A nanobody against a helical patch of an M67 family metallopeptidase

A loop tryptophan was the lone aromatic residue of the site studied here, on an M67 family metallopeptidase from Thermococcus. It lay beside a largely nonpolar helical surface bordered by charged side chains. The structures were models, and every effect on binding described here is a prediction drawn from them, not a measurement.

Target sequence: MRLVIRQDDLKEIIKMTERSAVEVCGFLFGRREGNDFIVEEIRFIPNRLNSPTAFEMEPLEMVKAIDGAEERGLGVVGIFHSHLKCPPRPSGRDLKGMRLWPVVWLIVTSKGEVRAWILKEGKVEAVEVEDEVDSVRGDIEELAKSVRRGMFNGGGTEKELEELRIEAHAQRELD

Starting nanobody sequence: DVQLVESGGGLVQPGGSLRLSCAASESIASIPILAWYRQGPGEQRELVAVIINPRSPSYADSVKGRFTISRDNAKNMVYLLMSNLRPEDTAVYYCNRPRREPWGQGTQVTVSS

In silico complex, binder last:
Amino acid sequence: MRLVIRQDDLKEIIKMTERSAVEVCGFLFGRREGNDFIVEEIRFIPNRLNSPTAFEMEPLEMVKAIDGAEERGLGVVGIFHSHLKCPPRPSGRDLKGMRLWPVVWLIVTSKGEVRAWILKEGKVEAVEVEDEVDSVRGDIEELAKSVRRGMFNGGGTEKELEELRIEAHAQRELD
Amino acid sequence: DVQLVESGGGLVQPGGSLRLSCAASESIASIPILAWYRQGPGEQRELVAVIINPRSPSYADSVKGRFTISRDNAKNMVYLLMSNLRPEDTAVYYCNRPRREPWGQGTQVTVSS
Repeated sequence: MRLVIRQDDLKEIIKMTERSAVEVCGFLFGRREGNDFIVEEIRFIPNRLNSPTAFEMEPLEMVKAIDGAEERGLGVVGIFHSHLKCPPRPSGRDLKGMRLWPVVWLIVTSKGEVRAWILKEGKVEAVEVEDEVDSVRGDIEELAKSVRRGMFNGGGTEKELEELRIEAHAQRELD
Repeated sequence: DVQLVESGGGLVQPGGSLRLSCAASESIASIPILAWYRQGPGEQRELVAVIINPRSPSYADSVKGRFTISRDNAKNMVYLLMSNLRPEDTAVYYCNRPRREPWGQGTQVTVSS
């Protein structure tokens, strides 16, 4: 299971996260092909809370964005938001949202860490993040530094949450 | 697929009130967004009010302070309470999930001056 996202779009989310004193959030629009969630468009939505520790997308802007994407033949394949001081793992608030939005949840930190998650059958599972480079001559090392794949066998159990904490300690390392 | 059926429209005087209802054929408890749209004569359909599960409403500027959206997940109902109605509110009103075809028949609201 993979989230496939253009490198430039992912860089924009990271850049906006670094520039913001509050959590940023928005939609990943695209389509599903087999086990791949293909992101074709990103859309930032205003964070109604204006908070460094929580987000809530402005509801009217959410619907306008979804309706507009539908007119372009695109669906919601994911939701993204930032963590300014926390690891790129679902919070308790995020888990409540994931029940209502059973799509990919992309979490980006102010350090440029990137992880993706989905709730399947009551379990939080890691989703592989695959970034597409429009240029085949792109520097692979630079690309790896801007994107870090996170893969966890997680879920709603205490043991699965402990596994997420263990993976957090492994630290995202750029070589 | 969830079918949504609108009702409660009618003819009302300016300044009057109406309550629109939207009955769902199946549970709405897991539906994150429900909305009311309207389409006036010769106009494009426009978004009027949104409610995020369970109770986060938002409104178009043209109706803010006059309309109230609510949802009752236990009864599979969505409501639009319209107050201080104006001739400009004359439209067919639709209840739907974003991006979902087909649309219902809607319910006509006519505010005659």

Residues are numbered sequentially along each chain, not by an antibody scheme. All edits were made to the nanobody, and each candidate was compared with the reference, the best design up to that point, initially the starting sequence.

The first candidate combined Pro32→Leu in CDR1 with Asn53→Ser and Pro57→Gly in CDR2. The original residues had, respectively, rested on the target's Trp101, touched its Leu100 and made a backbone hydrogen bond to its Arg48. The predicted effect was strongly negative, and no reliable complex emerged. Removing two prolines may have loosened the loops, but no single edit could be blamed.

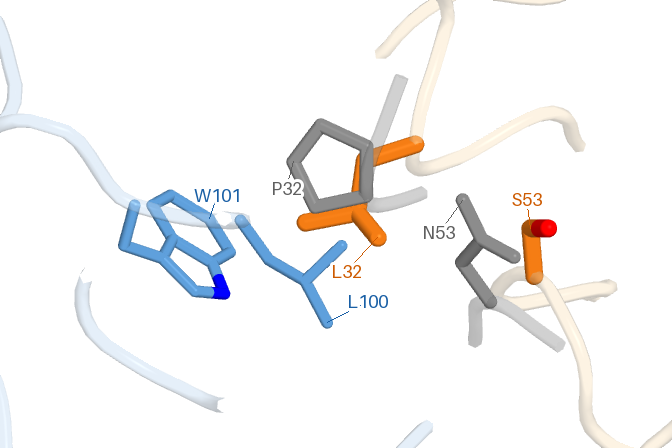
Pro32→Leu and Asn53→Ser near target Leu100 and Trp101, with old side chains in gray, new ones in orange and target residues in blue. Only one of the repeated predictions is pictured each time, with dashes for its possible hydrogen bonds; a bond that most other predictions lack is treated as absent in the text.

Asn53→Thr changed only the residue lying against target Leu100. It was predicted to weaken binding. Threonine scarcely reached the leucine, and its branching close to the backbone may have suited this loop poorly.

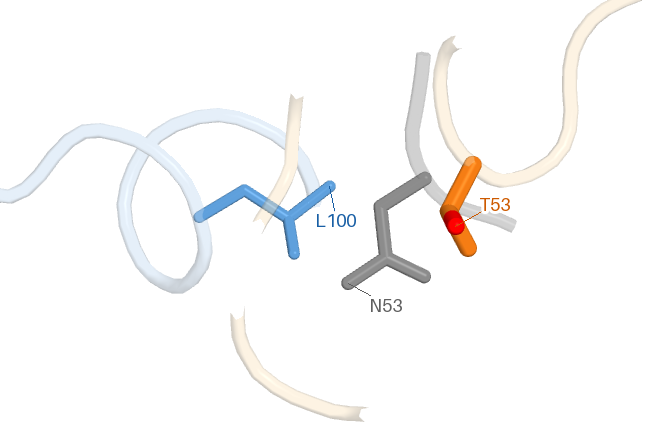
Asn53→Thr beside target Leu100.

Ser56→Ile, in CDR2, removed a hydroxyl that had hydrogen-bonded to target Glu56. The predicted effect was neutral. Isoleucine only grazed the target's Arg48, Glu56 and Pro59, and the backbone bond from nanobody Pro57 disappeared, suggesting that these polar contacts were dispensable.

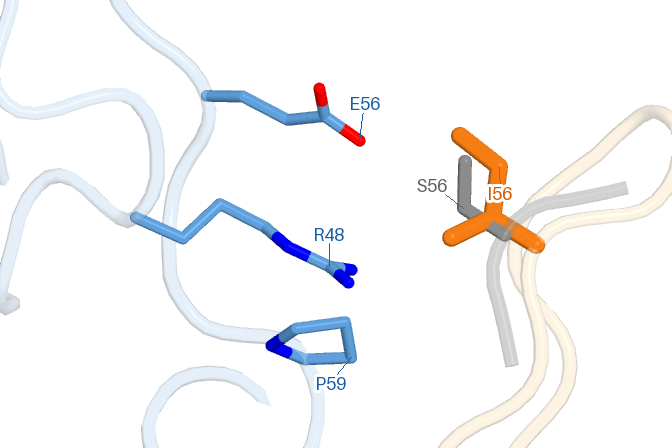
Ser56→Ile among target Arg48, Glu56 and Pro59.

In CDR1, Ser30→Val altered a residue that just brushed target Leu100. Predicted binding was essentially unchanged. Valine remained equally peripheral, probably too distant for its nonpolar surface to matter, while nanobody Ser58 slipped off target Leu60.

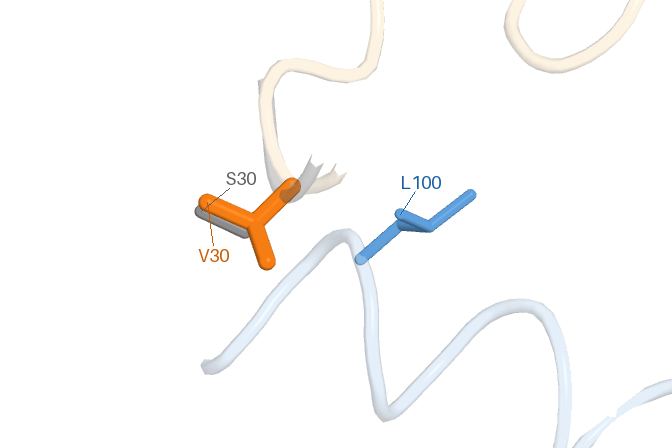
Ser30→Val near target Leu100.

Pro32→Glu and Ser56→Arg were next joined by Pro98→Gly in CDR3. These replaced the residues contacting target Trp101, Glu56, and the pair Val63 and Ile66, respectively. The set was predicted to weaken binding. Arg56 formed a salt bridge with target Glu56, but Glu32 and Gly98 hardly touched the target, and nanobody contacts with Leu100 and Glu70 were also lost. The missing nonpolar packing plausibly outweighed the new charge pair.

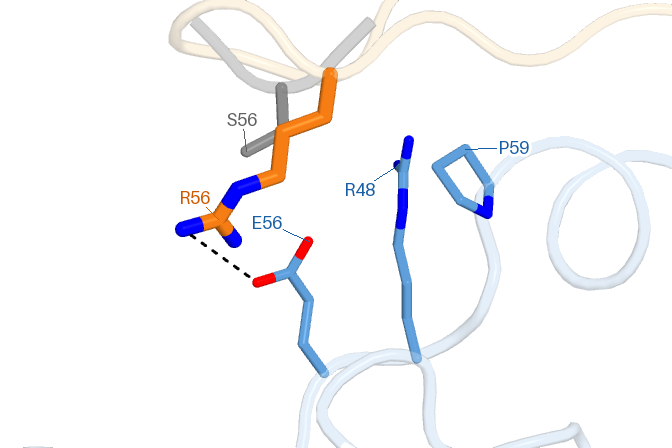
Ser56→Arg with target Arg48, Glu56 and Pro59.

Ser58→Leu enlarged a CDR2 residue that had hydrogen-bonded to target Glu58 while sitting against Pro59 and Leu60. Its predicted effect was strongly negative, leaving no dependable binding pose. Leucine cannot make that side-chain bond and was probably too large for the space.

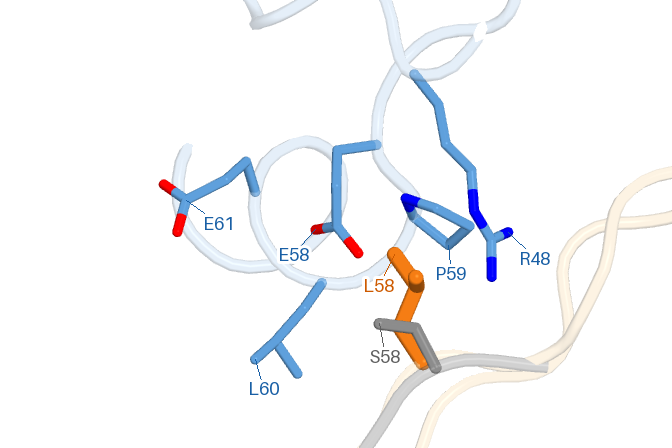
Ser58→Leu, laid onto the reference pose, with target Arg48, Glu58, Pro59, Leu60 and Glu61.

Another candidate paired Ser58→Val at that spot with Val50→Gly in CDR2 and Arg99→Phe in CDR3. Val50 had covered target Pro59, Leu60 and Val63, while Arg99 had lain along target Ile66 and Glu70, its backbone bonded to Asp67. Binding was predicted to weaken greatly, and the nanobody could not be placed with confidence. A cavity left by Val50 was one possible cause, though either other edit could have contributed.

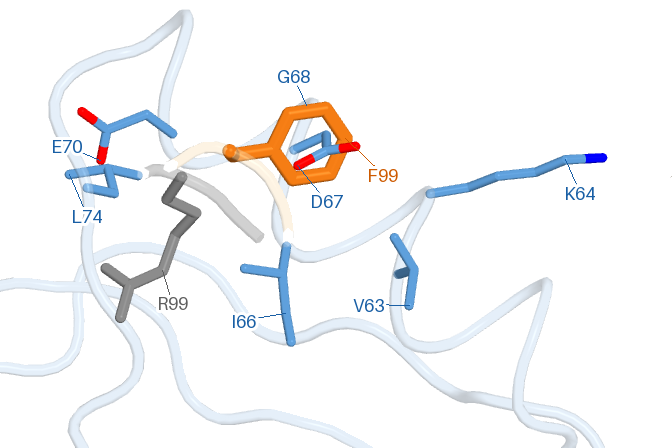
Arg99→Phe, laid onto the reference pose, near target Val63, Ile66, Asp67 and Glu70.

Ile52→Leu, Asn53→Ser and Ser58→Pro all fell within CDR2. Ile52 had nestled against target Pro59 and Met62, Asn53 against Leu100, and Ser58 against Glu58 through Leu60. The predicted effect was again strongly negative, without a credible pose. All three replacements of Ser58 had now accompanied this result, consistent with a need for serine, although only leucine was tested alone.

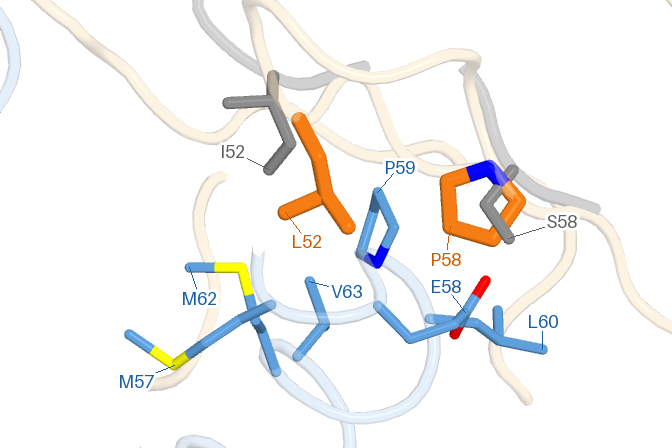
Ser58→Pro and Ile52→Leu, laid onto the reference pose, near target Glu58, Pro59, Leu60 and Met62.

Ser56→Phe, Tyr59→Ser and Arg99→Pro replaced the partner of target Glu56, a CDR2 tyrosine in marginal contact with target Leu60, and the arginine beside target Ile66, Asp67 and Glu70. Together they had no appreciable predicted effect. Phe56 and Ser59 made only glancing contacts, and Pro99 retained just Ile66. The nanobody also lost its bonds to target Arg48 and Glu58, and Ser58 left Leu60. This tolerance suggested that the size of residue 58 might matter more than its hydrogen bond.

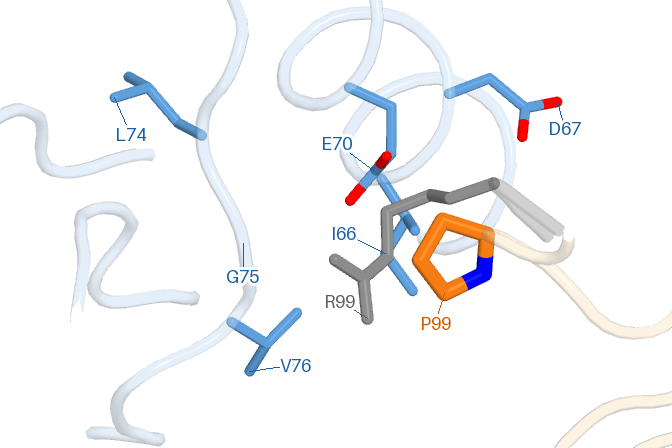
Arg99→Pro near target Ile66, Asp67 and Glu70.

Ile33→Lys changed the CDR1 residue that bridged the target's Met62, Val63 and Trp101. It was predicted to weaken binding severely, and no trustworthy pose was obtained. The likely reason was the cost of burying a charge among three nonpolar side chains.

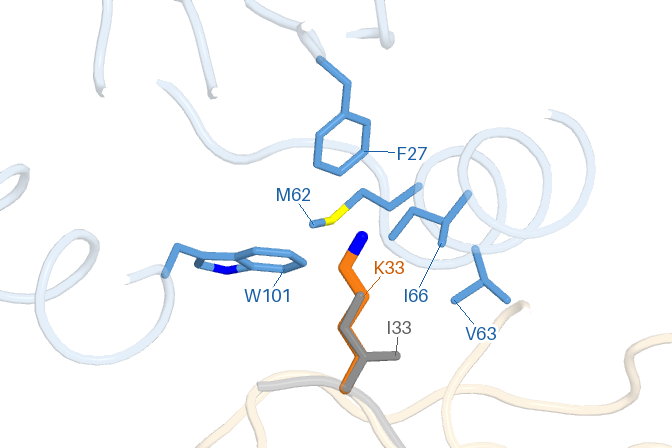
Ile33→Lys, laid onto the reference pose, with target Phe27, Met62, Val63, Ile66 and Trp101.

Tyr59→Trp enlarged the ring that had skimmed target Leu60. The predicted effect was negative. Tryptophan gained no contact, and nanobody Ser58 lost its packing on Leu60. That same loss had been tolerated earlier, so the contacts did not explain the result.

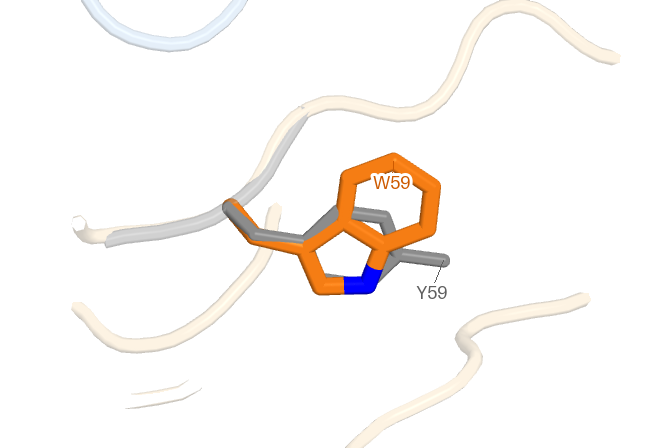
Tyr59→Trp, with the old nanobody laid onto the new pose and no target residue close enough to be drawn.

Arg99→Gly removed the side chain running along target Ile66 and Glu70. This edit was predicted to strengthen binding, and the candidate became the reference. Glycine kept the backbone bond to target Asp67. Nanobody Ser56 switched its hydrogen bond from target Glu56 to Arg48, Pro57 lost its bond to Arg48, and Val50 left target Pro59. Nanobody Glu101 also approached the like-charged target Glu70. These shifts offered no obvious gain, but glycine's flexibility may have let CDR3 settle more comfortably.

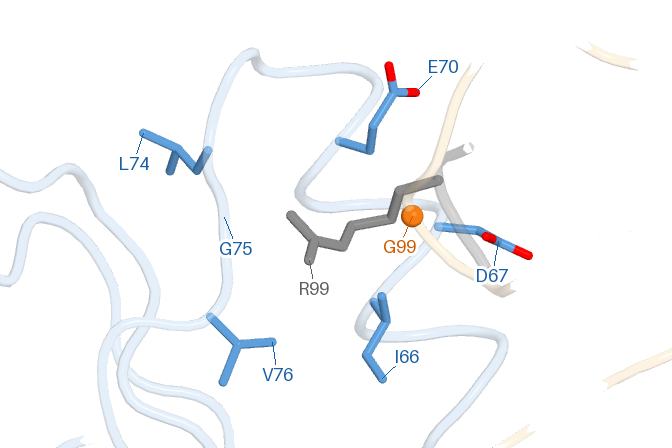
Arg99→Gly near target Ile66, Asp67 and Glu70.

With Gly99 carried forward, Pro32→Leu, Asn53→Gly and Pro57→Val were introduced. Pro32 and Asn53 had still touched target Trp101 and Leu100, respectively, whereas Pro57 now lacked a stable partner. The combined predicted effect was negative. Leu32 reached both Leu100 and Trp101, Gly53 made no lasting contact, and the Val57 backbone bonded to target Arg48. Although CDR2 regained several contacts, Ile33 lost target Met62 and Val63, and Pro98 lost target Ile66. The larger Leu32 may have levered the nanobody off the helix, though its role was not isolated.

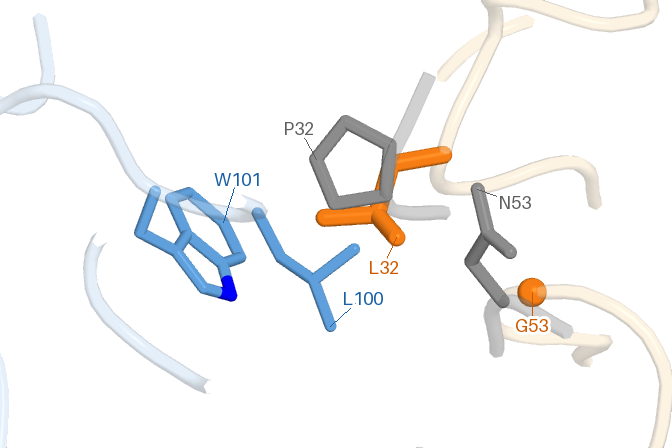
Pro32→Leu and Asn53→Gly near target Leu100 and Trp101.

Ile33→Arg, Ile52→Thr and Gly99→Leu altered the residues facing, respectively, the target's cluster of Met62, Val63 and Trp101, its Pro59 and its Asp67. Binding was predicted to weaken sharply, with no convincing complex. By analogy with lysine, a buried charge at position 33 could have sufficed, but the other edits may have added to the loss.

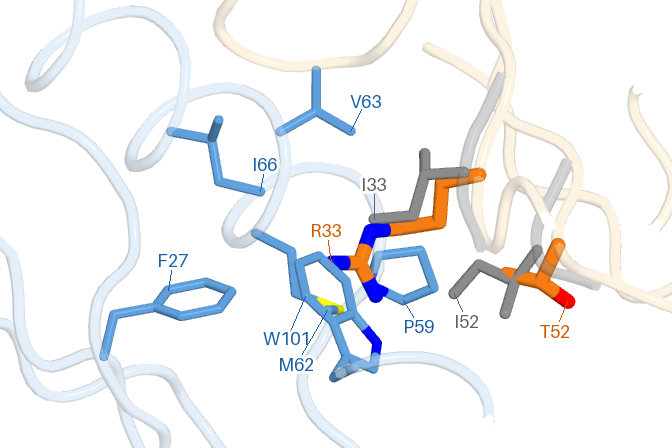
Ile33→Arg and Ile52→Thr, laid onto the reference pose, near target Pro59, Met62, Val63 and Trp101.

Ile52→Val trimmed one carbon from a side chain resting on target Pro59. The predicted effect was negligible, and the reference was retained. Valine preserved the contact, while nanobody Val50 returned to Pro59 and Ser58 bonded to target Glu58. Either branched nonpolar residue apparently fitted.

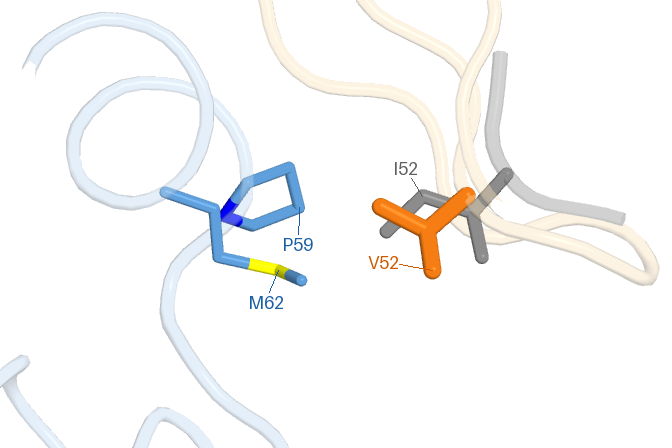
Ile52→Val with target Pro59 and Met62.

Ile52→Val was also combined with Asn53→Gly and Pro57→Gln, changing the residues on target Pro59 and Leu100 along with the unpartnered proline. The predicted effect was positive, and this candidate became the reference. Val52 touched target Pro59 and Met62, Gly53 only brushed Leu100, and the Gln57 backbone bonded to Arg48. Nanobody Val50, Ser56 and Ser58 regained target Pro59, Glu56 and Glu58, respectively, while framework Tyr37 lost its packing on target Asp67 but kept its hydrogen bond. Since Val52 alone had been neutral, the gain probably involved Gly53 or Gln57, perhaps by letting CDR2 reshape.

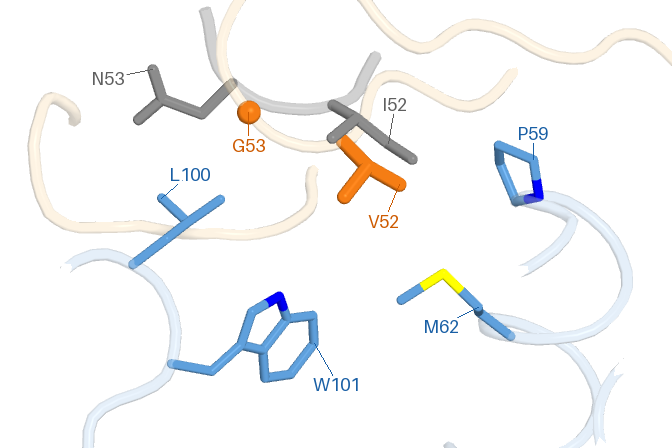
Ile52→Val and Asn53→Gly with target Pro59, Met62, Leu100 and Trp101.

This last candidate was the best overall. Carrying Ile52→Val, Asn53→Gly, Pro57→Gln and Arg99→Gly, it had a confidently modelled interface and was predicted to bind much more strongly than the starting nanobody.

Final nanobody sequence: DVQLVESGGGLVQPGGSLRLSCAASESIASIPILAWYRQGPGEQRELVAVIVGPRSQSYADSVKGRFTISRDNAKNMVYLLMSNLRPEDTAVYYCNRPGREPWGQGTQVTVSS

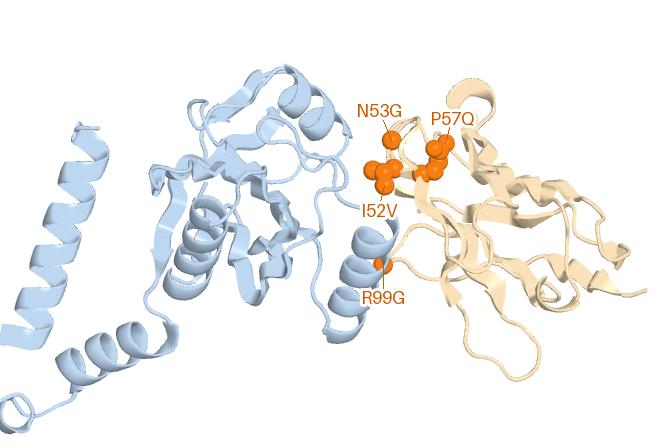
The final complex, with the target in pale blue, the nanobody in pale orange and the side chains that differ from the start as orange spheres.

Overall, the predictions favored close nonpolar coverage of the target's Pro59, Leu60, Met62, Val63, Ile66 and Trp101. In the nanobody this came from Ile33, framework Leu47, Val50 and valine or isoleucine at 52, flanked by the compact Pro32 and Pro98. Around that core they favored a small serine at 58 and glycine at 99, with Tyr37 and the Gly99 backbone bonded to target Asp67. Gly53 and Gln57 were favored only together with Val52, while positions 30 and 56 tolerated nonpolar replacements without benefit. The predictions argued against positive charge at 33, bulk at 58, threonine at 53, tryptophan at 59, and giving up core packing for a salt bridge at the rim.